# Mutations in a nanobody designed against a Brevibacillus protein

The target is the copper amine oxidase-like N-terminal domain-containing protein from Brevibacillus.

Target sequence: MSVTVDNKKLVQQVFAENDVTYVTLRELADILGVTIQWDDSTQTATLIQDNYNTLKIPVGGDRFVLNGQPIPVPAKAKLYNNTILVVPLRDVAEMLECHVFFAQNRGKKSIIVVPPAFEPQQP

Starting nanobody, numbered sequentially rather than by antibody convention: QLQLVESGGGLVQAGGSMRLSCAASRNVDLYVVGWHRQAPGKQRELVAKIISKFIIYADSVKGRFTISRDNTKNTVYLQMNSLKVEDTAVYYCAARRRGGPRPYWGQGTQVTVSS

Predicted complex (target, then binder):
């Protein structure tokens, strides 16, 4: 299994568990160009996607908060090896307005994430 | 190329209801669709949007407004209940294809709420 975001293959933690694909949040956010903030007191990552979305991801929480609105999630964010934040790829990518494709080629399964293009209008 | 045409605006008394429609020239299943509004002298603001299976409302309309879409008619709706004078604005439909470059906008429909 492979995961490609914006034509870049993820090389950090990528694994499937109970039909949920997990990826390293930092690698995903870096490729998408979103800012990560971490609040250690609440164990919550905040993704700031320019002026379009703010997504809060509490470790172990049954809800993510998208633009101030709590949304139930079936799969929780968690710490891999107690240090690396991994997240359910499809829900997080879709909340950030990405398009998620599944492909199979020569028996290899892959996930392709196409990010949104938030281009400001030129004066 | 995507064209969006809003309809359903007009004059309504406070406490009333109104339904806006946004007809799209093609299927918008793969689009982030939504409604924005602009009151006189104010910046355009998000009212509601649909991102895949997720629906987001501005705090000021939560519980009063409902966004939906009918993919068989390529139409996005905004049901507005318990209208307030503060809801007076030009309402714009917006759609941006997920993974695409920029939003398409309708030309807007005026909603005026009288006391």
């Amino acid at each position: 299994m492979s995961v490609t975001v914006d034509n870049k293959k993820l090389v950090q933690q990528v694994f499937a568990e109970n039909d949920v694909t997990y990826v390293t949040l930092r690698e995903l956010a870096d490729i998408l160009g979103v800012t990560i903030q971490w609040d250690d007191s609440t164990q919550t990552a905040t993704l700031i996607q320019d002026n379009y979305n703010t997504l809060k991801i509490p470790v172990g929480g049954d809800r993510f908060v998208l633009n101030g609105q709590p949304i139930p999630v079936p799969a929780k964010a968690k710490l891999y090896n107690n240090t690396i934040l991994v997240v359910p790829l499809r829900d997080v990518a879709e909340m950030l307005e990405c398009h998620v494709f599944f492909a199979q080629n020569r028996g290899k399964k892959s996930i392709i994430v196409v990010p949104p293009a938030f281009e400001p209008q030129q004066p | 190329q995507l064209q969006l045409v809003e309809s359903g605006g007009g004059l309504v008394q406070a406490g009333g209801s109104m339904r806006l429609s946004c007809a799209a020239s093609r299927n918008v299943d793969l689009y982030v669709v939504g409604w924005h509004r602009q009151a006189p002298g104010k910046q355009r603001e998000l009212v509601a949007k649909i991102i895949s299976k997720f629906i987001i409302y501005a705090d000021s309309v939560k519980g009063r407004f409902t966004i939906s879409r009918d993919n068989t008619k390529n139409t996005v709706y905004l049901q507005m209940n318990s209208l307030k004078v503060e809801d007076t604005a030009v309402y714009y439909c917006a759609a941006r294809r997920r993974g695409g470059p920029r939003p398409y906008w309708g030309q807007g429909t005026q909603v005026t709420v009288s006391s």

Every structure and binding outcome described here is a computational prediction, not a measurement.

## Lysine in place of Arg96

Consider lysine in place of the binder's Arg96, a CDR3 residue salt-bridged to target Glu97. Relative to the template, the best design so far, predicted affinity is lowered. No reliable binding mode emerges, so one can only infer that lysine's amine substitutes poorly for arginine's broader guanidinium group.

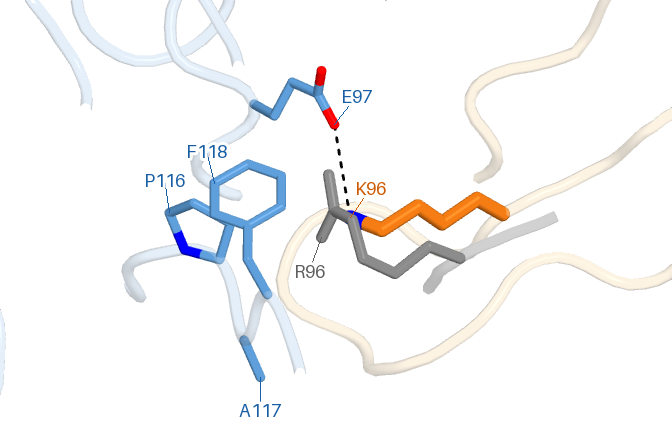
Lysine (orange) in place of Arg96 (gray), with target Glu97 and Phe118 (blue). Throughout, dashed lines are the polar contacts of just the one model drawn; the text follows the consensus of the predictions, so the two can differ.

## Methionine in place of Val32, isoleucine in place of Gly99

Binder Val32 in CDR1 grazes target Glu97, and Gly99 in CDR3 grazes target Glu97 and Pro116. This variant is predicted to bind less tightly than the template. Its placement is uncertain; crowding is plausible, but neither mutation can be singled out.

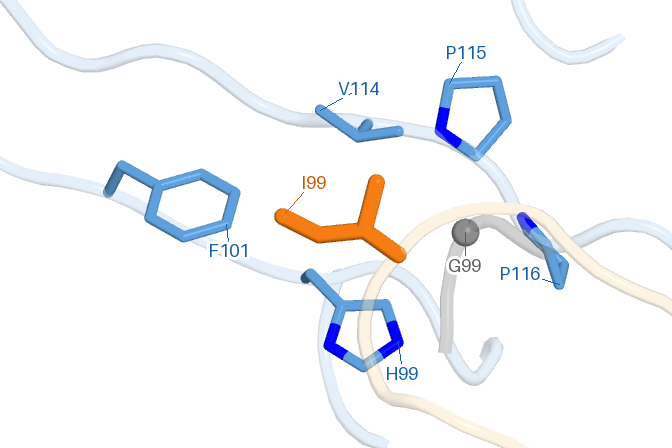
Isoleucine in place of Gly99, with target His99 and Pro116.

## Threonine in place of Ile55, tyrosine in place of Pro101

The backbone of Ile55 in CDR2 hydrogen-bonds to target Gln69, while Pro101 in CDR3 scarcely reaches target Glu119. Following both mutations, the nanobody is predicted to bind more strongly, and becomes the template.

Thr55 makes no lasting contact, but Tyr101 rests against target Glu119 and hydrogen-bonds to it through its own backbone. Binder Gly99 gains backbone bonds to target Tyr52 and Glu119. Replacing proline frees an amide NH and may help the loop settle, though either mutation could contribute.

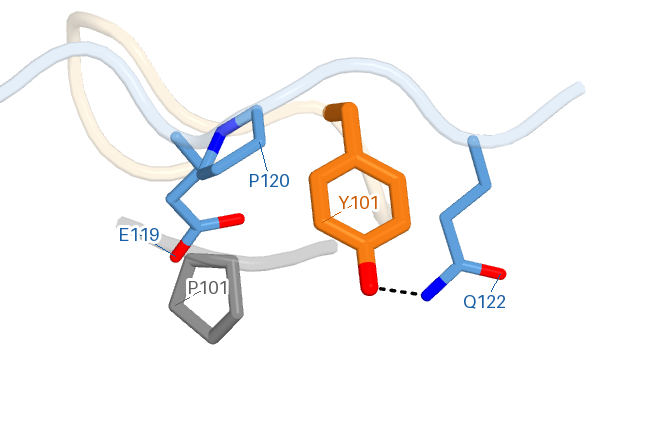
Tyrosine in place of Pro101, with target Glu119 and Pro120, the old binder overlaid on the new pose.

## Arginine in place of Lys53, asparagine in place of Tyr101

Lys53 in CDR2 pairs with target Asp91, and binder Tyr101 lies against target Glu119. With the template as the baseline, these mutations raise predicted affinity, and both are kept.

Arg53 bridges target Asp91 and Glu94, despite the like charge of target Arg90 nearby. Asn101 gives up the packing but keeps the backbone bond. Engaging another carboxylate may explain the gain, although neither mutation is tested alone.

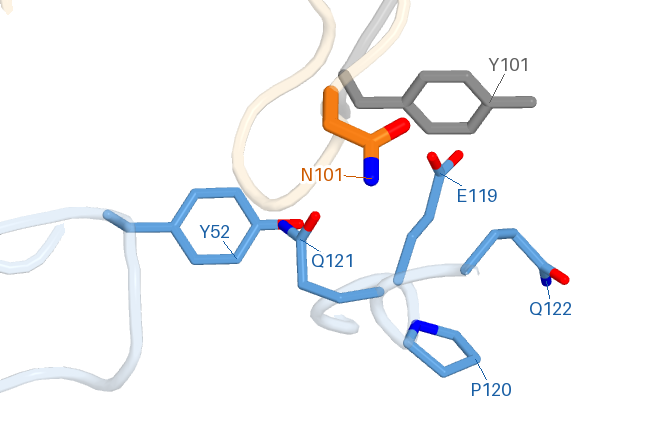
Asparagine in place of Tyr101, with target Tyr52 and Glu119.

## Tyrosine in place of Leu30

Leu30 in CDR1 sits against target His99. For the tyrosine variant, the interface is predicted to bind about as well as before, and the template stands. The ring meets the same histidine, apparently offering little that leucine does not.

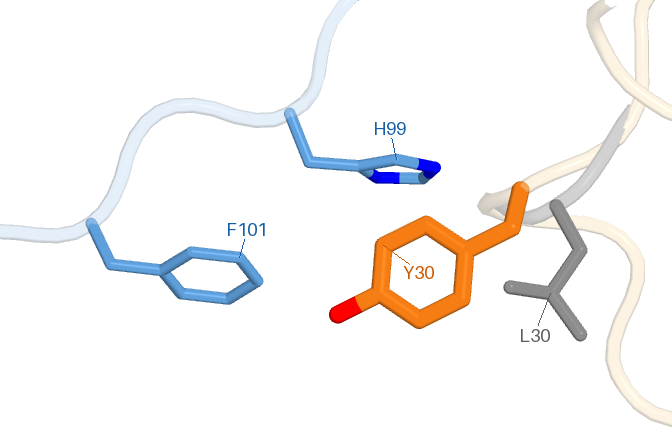
Tyrosine in place of Leu30, with target His99 and Phe101.

## Leucine in place of Ile56

Consider leucine in place of Ile56, which lies in CDR2 against target Leu66 and Gln69. Relative to the template, predicted affinity is raised, and leucine is carried forward. Its partners are unchanged, so the contacts do not explain the gain; its different branching may simply fit better.

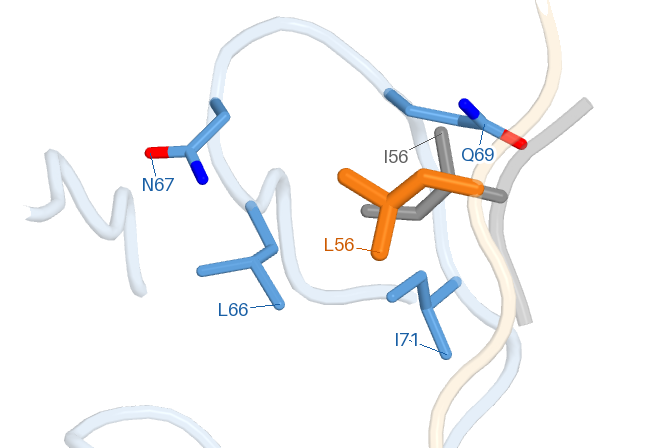
Leucine in place of Ile56, with target Leu66 and Gln69.

## Tyrosines in place of Leu30 and Arg98

Binder Leu30 now only brushes target His99. Arg98 in CDR3 hydrogen-bonds to the target backbone at Glu97 and Cys98, and lies against target Glu97, His99 and Pro116. This variant is predicted to bind far less tightly than the template.

Both tyrosines meet target His99, but the arginine's hydrogen bonds disappear, as do those of binder Gly99. New contacts from binder Ile51 and Thr55 apparently cannot offset the disruption of CDR3.

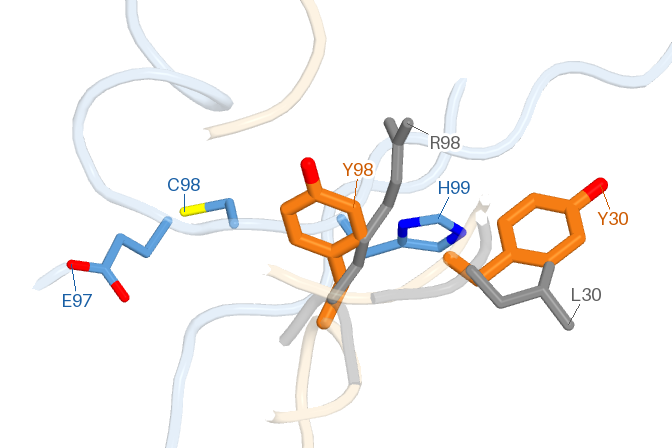
Tyrosines in place of Leu30 and Arg98, with target Glu97 and His99, the old binder overlaid on the new pose.

## Arginine in place of Ser52, valine in place of Arg98

Ser52 in CDR2 touches target Glu94 and bonds to its backbone, much as binder Arg98 does at target Glu97. Following these mutations, predicted binding is far weaker.

Arg52 takes over the bonds to the backbone of target Glu97 and Cys98, while Val98 retains some packing. However, binder Leu56 leaves target Leu66, and binder Asn101 loses its bond to target Glu119. Supplying the same hydrogen bonds from another loop seems insufficient.

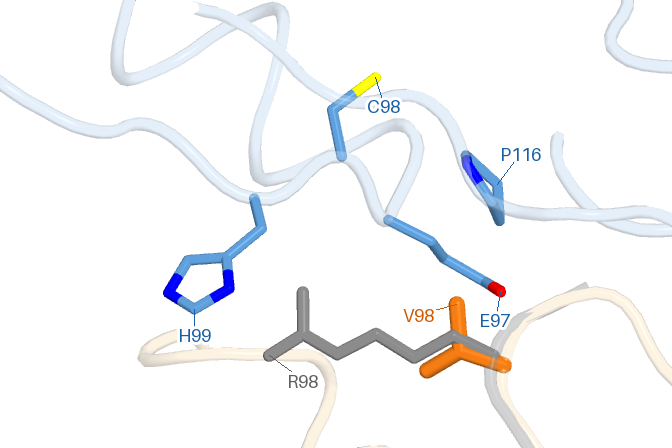
Valine in place of Arg98, with target Glu97 and Pro116.

## Tyrosine in place of Arg98

Here binder Arg98, which grips the target backbone at Glu97 and Cys98, changes alone. With the template as the baseline, tyrosine greatly lowers predicted affinity.

The ring rests on target His99, the nanobody shifts, and binder Gly99 loses its bonds to target Tyr52 and Glu97. A new salt bridge from binder Lys49 to target Glu97 brings no rescue. This mutation could thus account for the earlier double-tyrosine loss, probably because a phenol cannot reproduce arginine's array of hydrogen-bond donors.

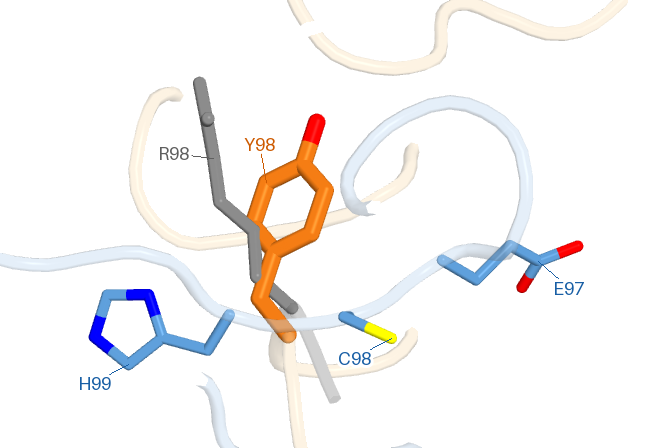
Tyrosine in place of Arg98, with target Glu97 and His99, the old binder overlaid on the new pose.

## Threonine in place of Asp29, leucine in place of Arg96

Asp29 in CDR1 skims target His99; binder Arg96 lies against target Tyr52 and pairs with target Glu97. For this variant, the interface is predicted to bind far worse. No dependable structure results. Leucine's inability to form the salt bridge is a likely cause, though threonine may contribute.

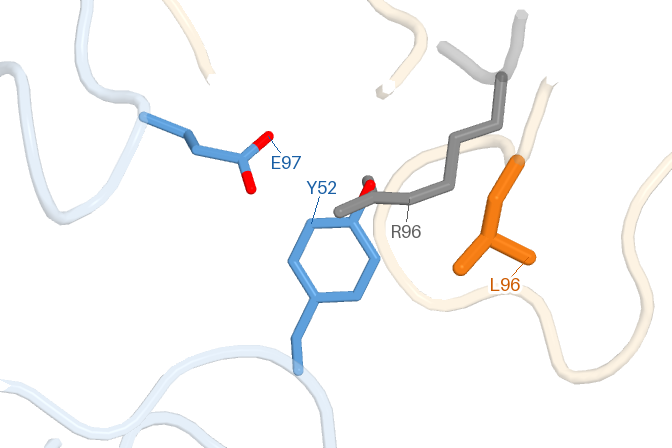
Leucine in place of Arg96, with target Tyr52 and Glu97.

## Lysine in place of Arg98, histidine in place of Gly100

Consider these mutations in CDR3, where Arg98 bonds to the target backbone and Gly100 lightly touches target Tyr52 and Glu119. Relative to the template, predicted affinity is lowered.

Lys98 merely rests against target Glu97. His100 meets target Glu119, but binder Asn101 loses its bonds to target Glu119 and Pro120. Positive charge alone seems inadequate at position 98, although histidine may share the blame.

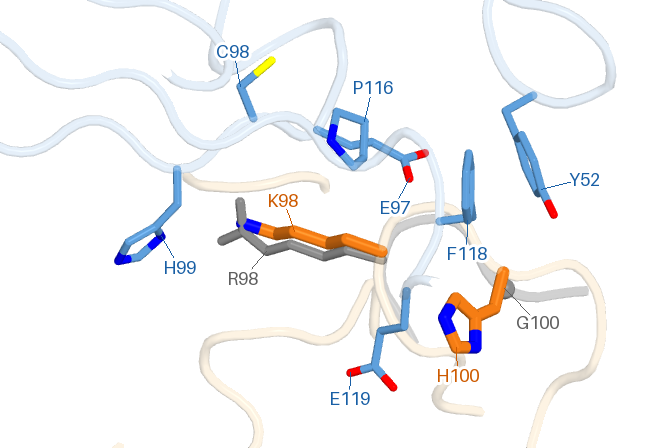
Lysine in place of Arg98 and histidine in place of Gly100, with target Glu97 and Glu119.

## Histidines in place of Val32 and Arg96

Both binder residues engage target Glu97, Val32 by packing and Arg96 by charge. This variant is predicted to bind far less tightly than the template. It cannot be placed with confidence, but histidine, shorter than arginine and mostly neutral, probably fails to sustain the salt bridge.

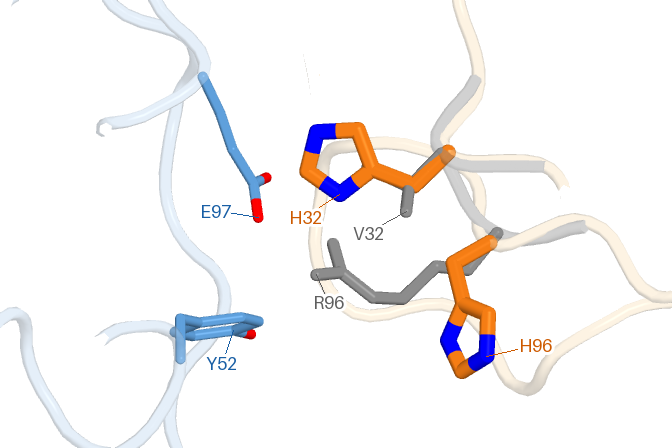
Histidines in place of Val32 and Arg96, overlaid on the template's pose, with target Tyr52 and Glu97.

## Proline in place of Asn101

Binder Asn101 hydrogen-bonds through its backbone to target Glu119, and also bonds to the backbone of target Pro120. Following the return to proline, the nanobody is predicted to bind more weakly.

Pro101 lies against target Tyr52 and Glu119 but makes neither bond, and binder Arg98 loses touch with target Pro116. The position appears to benefit from a backbone NH, which tyrosine and asparagine both supply.

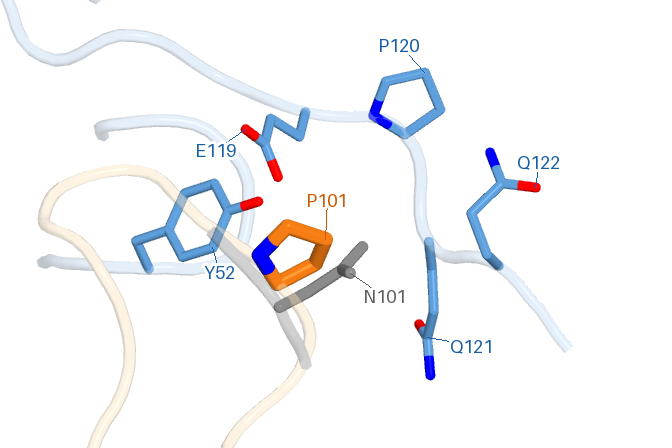
Proline in place of Asn101, with target Tyr52, Glu119 and Pro120.

## Prolines in place of Val32 and Arg96

Binder Val32 and Arg96 converge on target Glu97, with the arginine also touching target Tyr52. With the template as the baseline, the prolines sharply lower predicted affinity. The binding geometry is unresolved; the mutations remove a charge and may also distort the backbone supporting the loops.

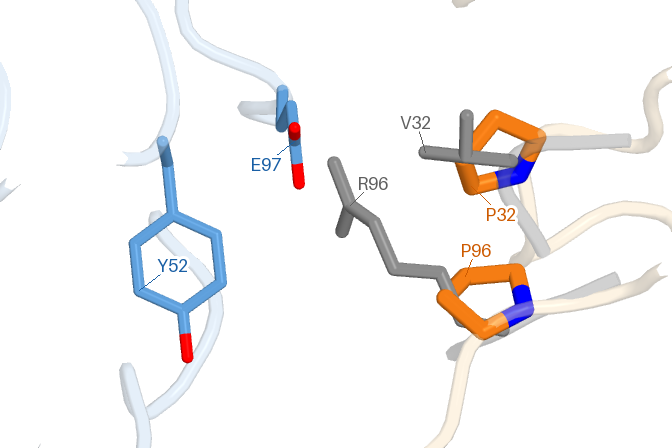
Prolines in place of Val32 and Arg96, overlaid on the template's pose, with target Tyr52 and Glu97.

## Proline in place of Thr55

Binder Thr55 makes only glancing contact with target Gln69. For the proline variant, the interface is predicted to bind better, and this becomes the template.

Pro55 itself just grazes target Ile71, but in CDR1, Asp29 gains backbone and side-chain hydrogen bonds to target His99. The benefit may be indirect, with a stiffer CDR2 adjusting how the nanobody sits.

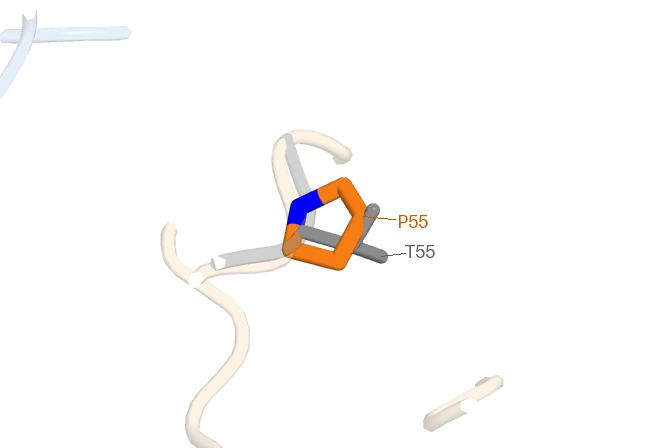
Proline in place of Thr55, with no target residue near enough to be drawn.

## Alanine in place of Phe54, leucine in place of Gly99

Phe54 in CDR2 nestles among target Ile71, Asp91, Glu94 and Met95, while the backbone of binder Gly99 bonds to target Tyr52, Glu97 and Glu119. Consider replacing both: relative to the template, predicted affinity is greatly lowered.

No trustworthy complex emerges. Alanine may leave a cavity and leucine may crowd the loop, but their effects cannot be separated.

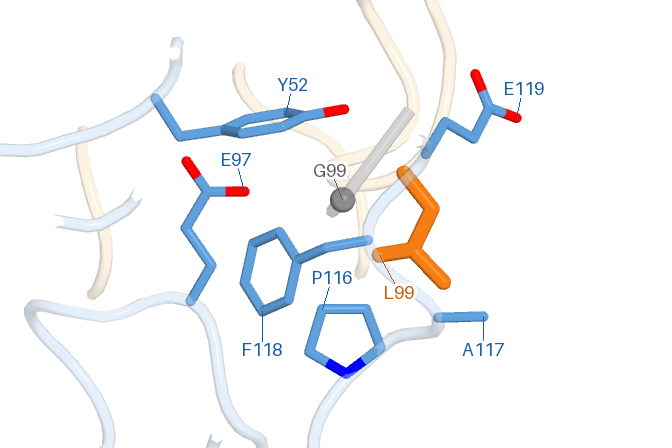
Leucine in place of Gly99, overlaid on the template's pose, with target Tyr52, Glu97 and Glu119.

## The resulting design

The best design carries arginine in place of Lys53, proline in place of Ile55, leucine in place of Ile56 and asparagine in place of Pro101. Its interface is confidently modelled, and it is predicted to bind far better than the starting nanobody.

Final sequence: QLQLVESGGGLVQAGGSMRLSCAASRNVDLYVVGWHRQAPGKQRELVAKIISRFPLYADSVKGRFTISRDNTKNTVYLQMNSLKVEDTAVYYCAARRRGGNRPYWGQGTQVTVSS

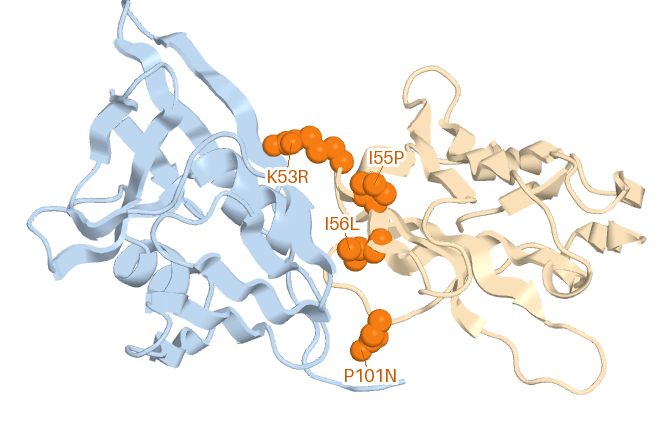
The final complex, with the target pale blue, the binder pale orange and the mutated side chains as orange spheres.

## What the target wants from a binder

In CDR3, the predictions favor two arginines with different jobs: Arg96 pairs with target Glu97, and Arg98 hydrogen-bonds to the target backbone at Glu97 and Cys98. They also favor glycine at binder position 99 and a free backbone NH at 101, which appear to let the loop bond closely to target Glu119.

In CDR2, the favored arrangement sets a positive side chain at 53 against target Asp91 and Glu94, an aromatic ring at 54 against target Ile71 and Met95, proline at 55, and leucine at 56 against target Leu66 and Gln69. Support for positions 53, 54 and 99 comes only from contacts and paired mutations.

The predictions argue against replacing either CDR3 arginine, even with lysine, and against proline at 101. More tentatively, they disfavor bulk at 99 and a small side chain at 54.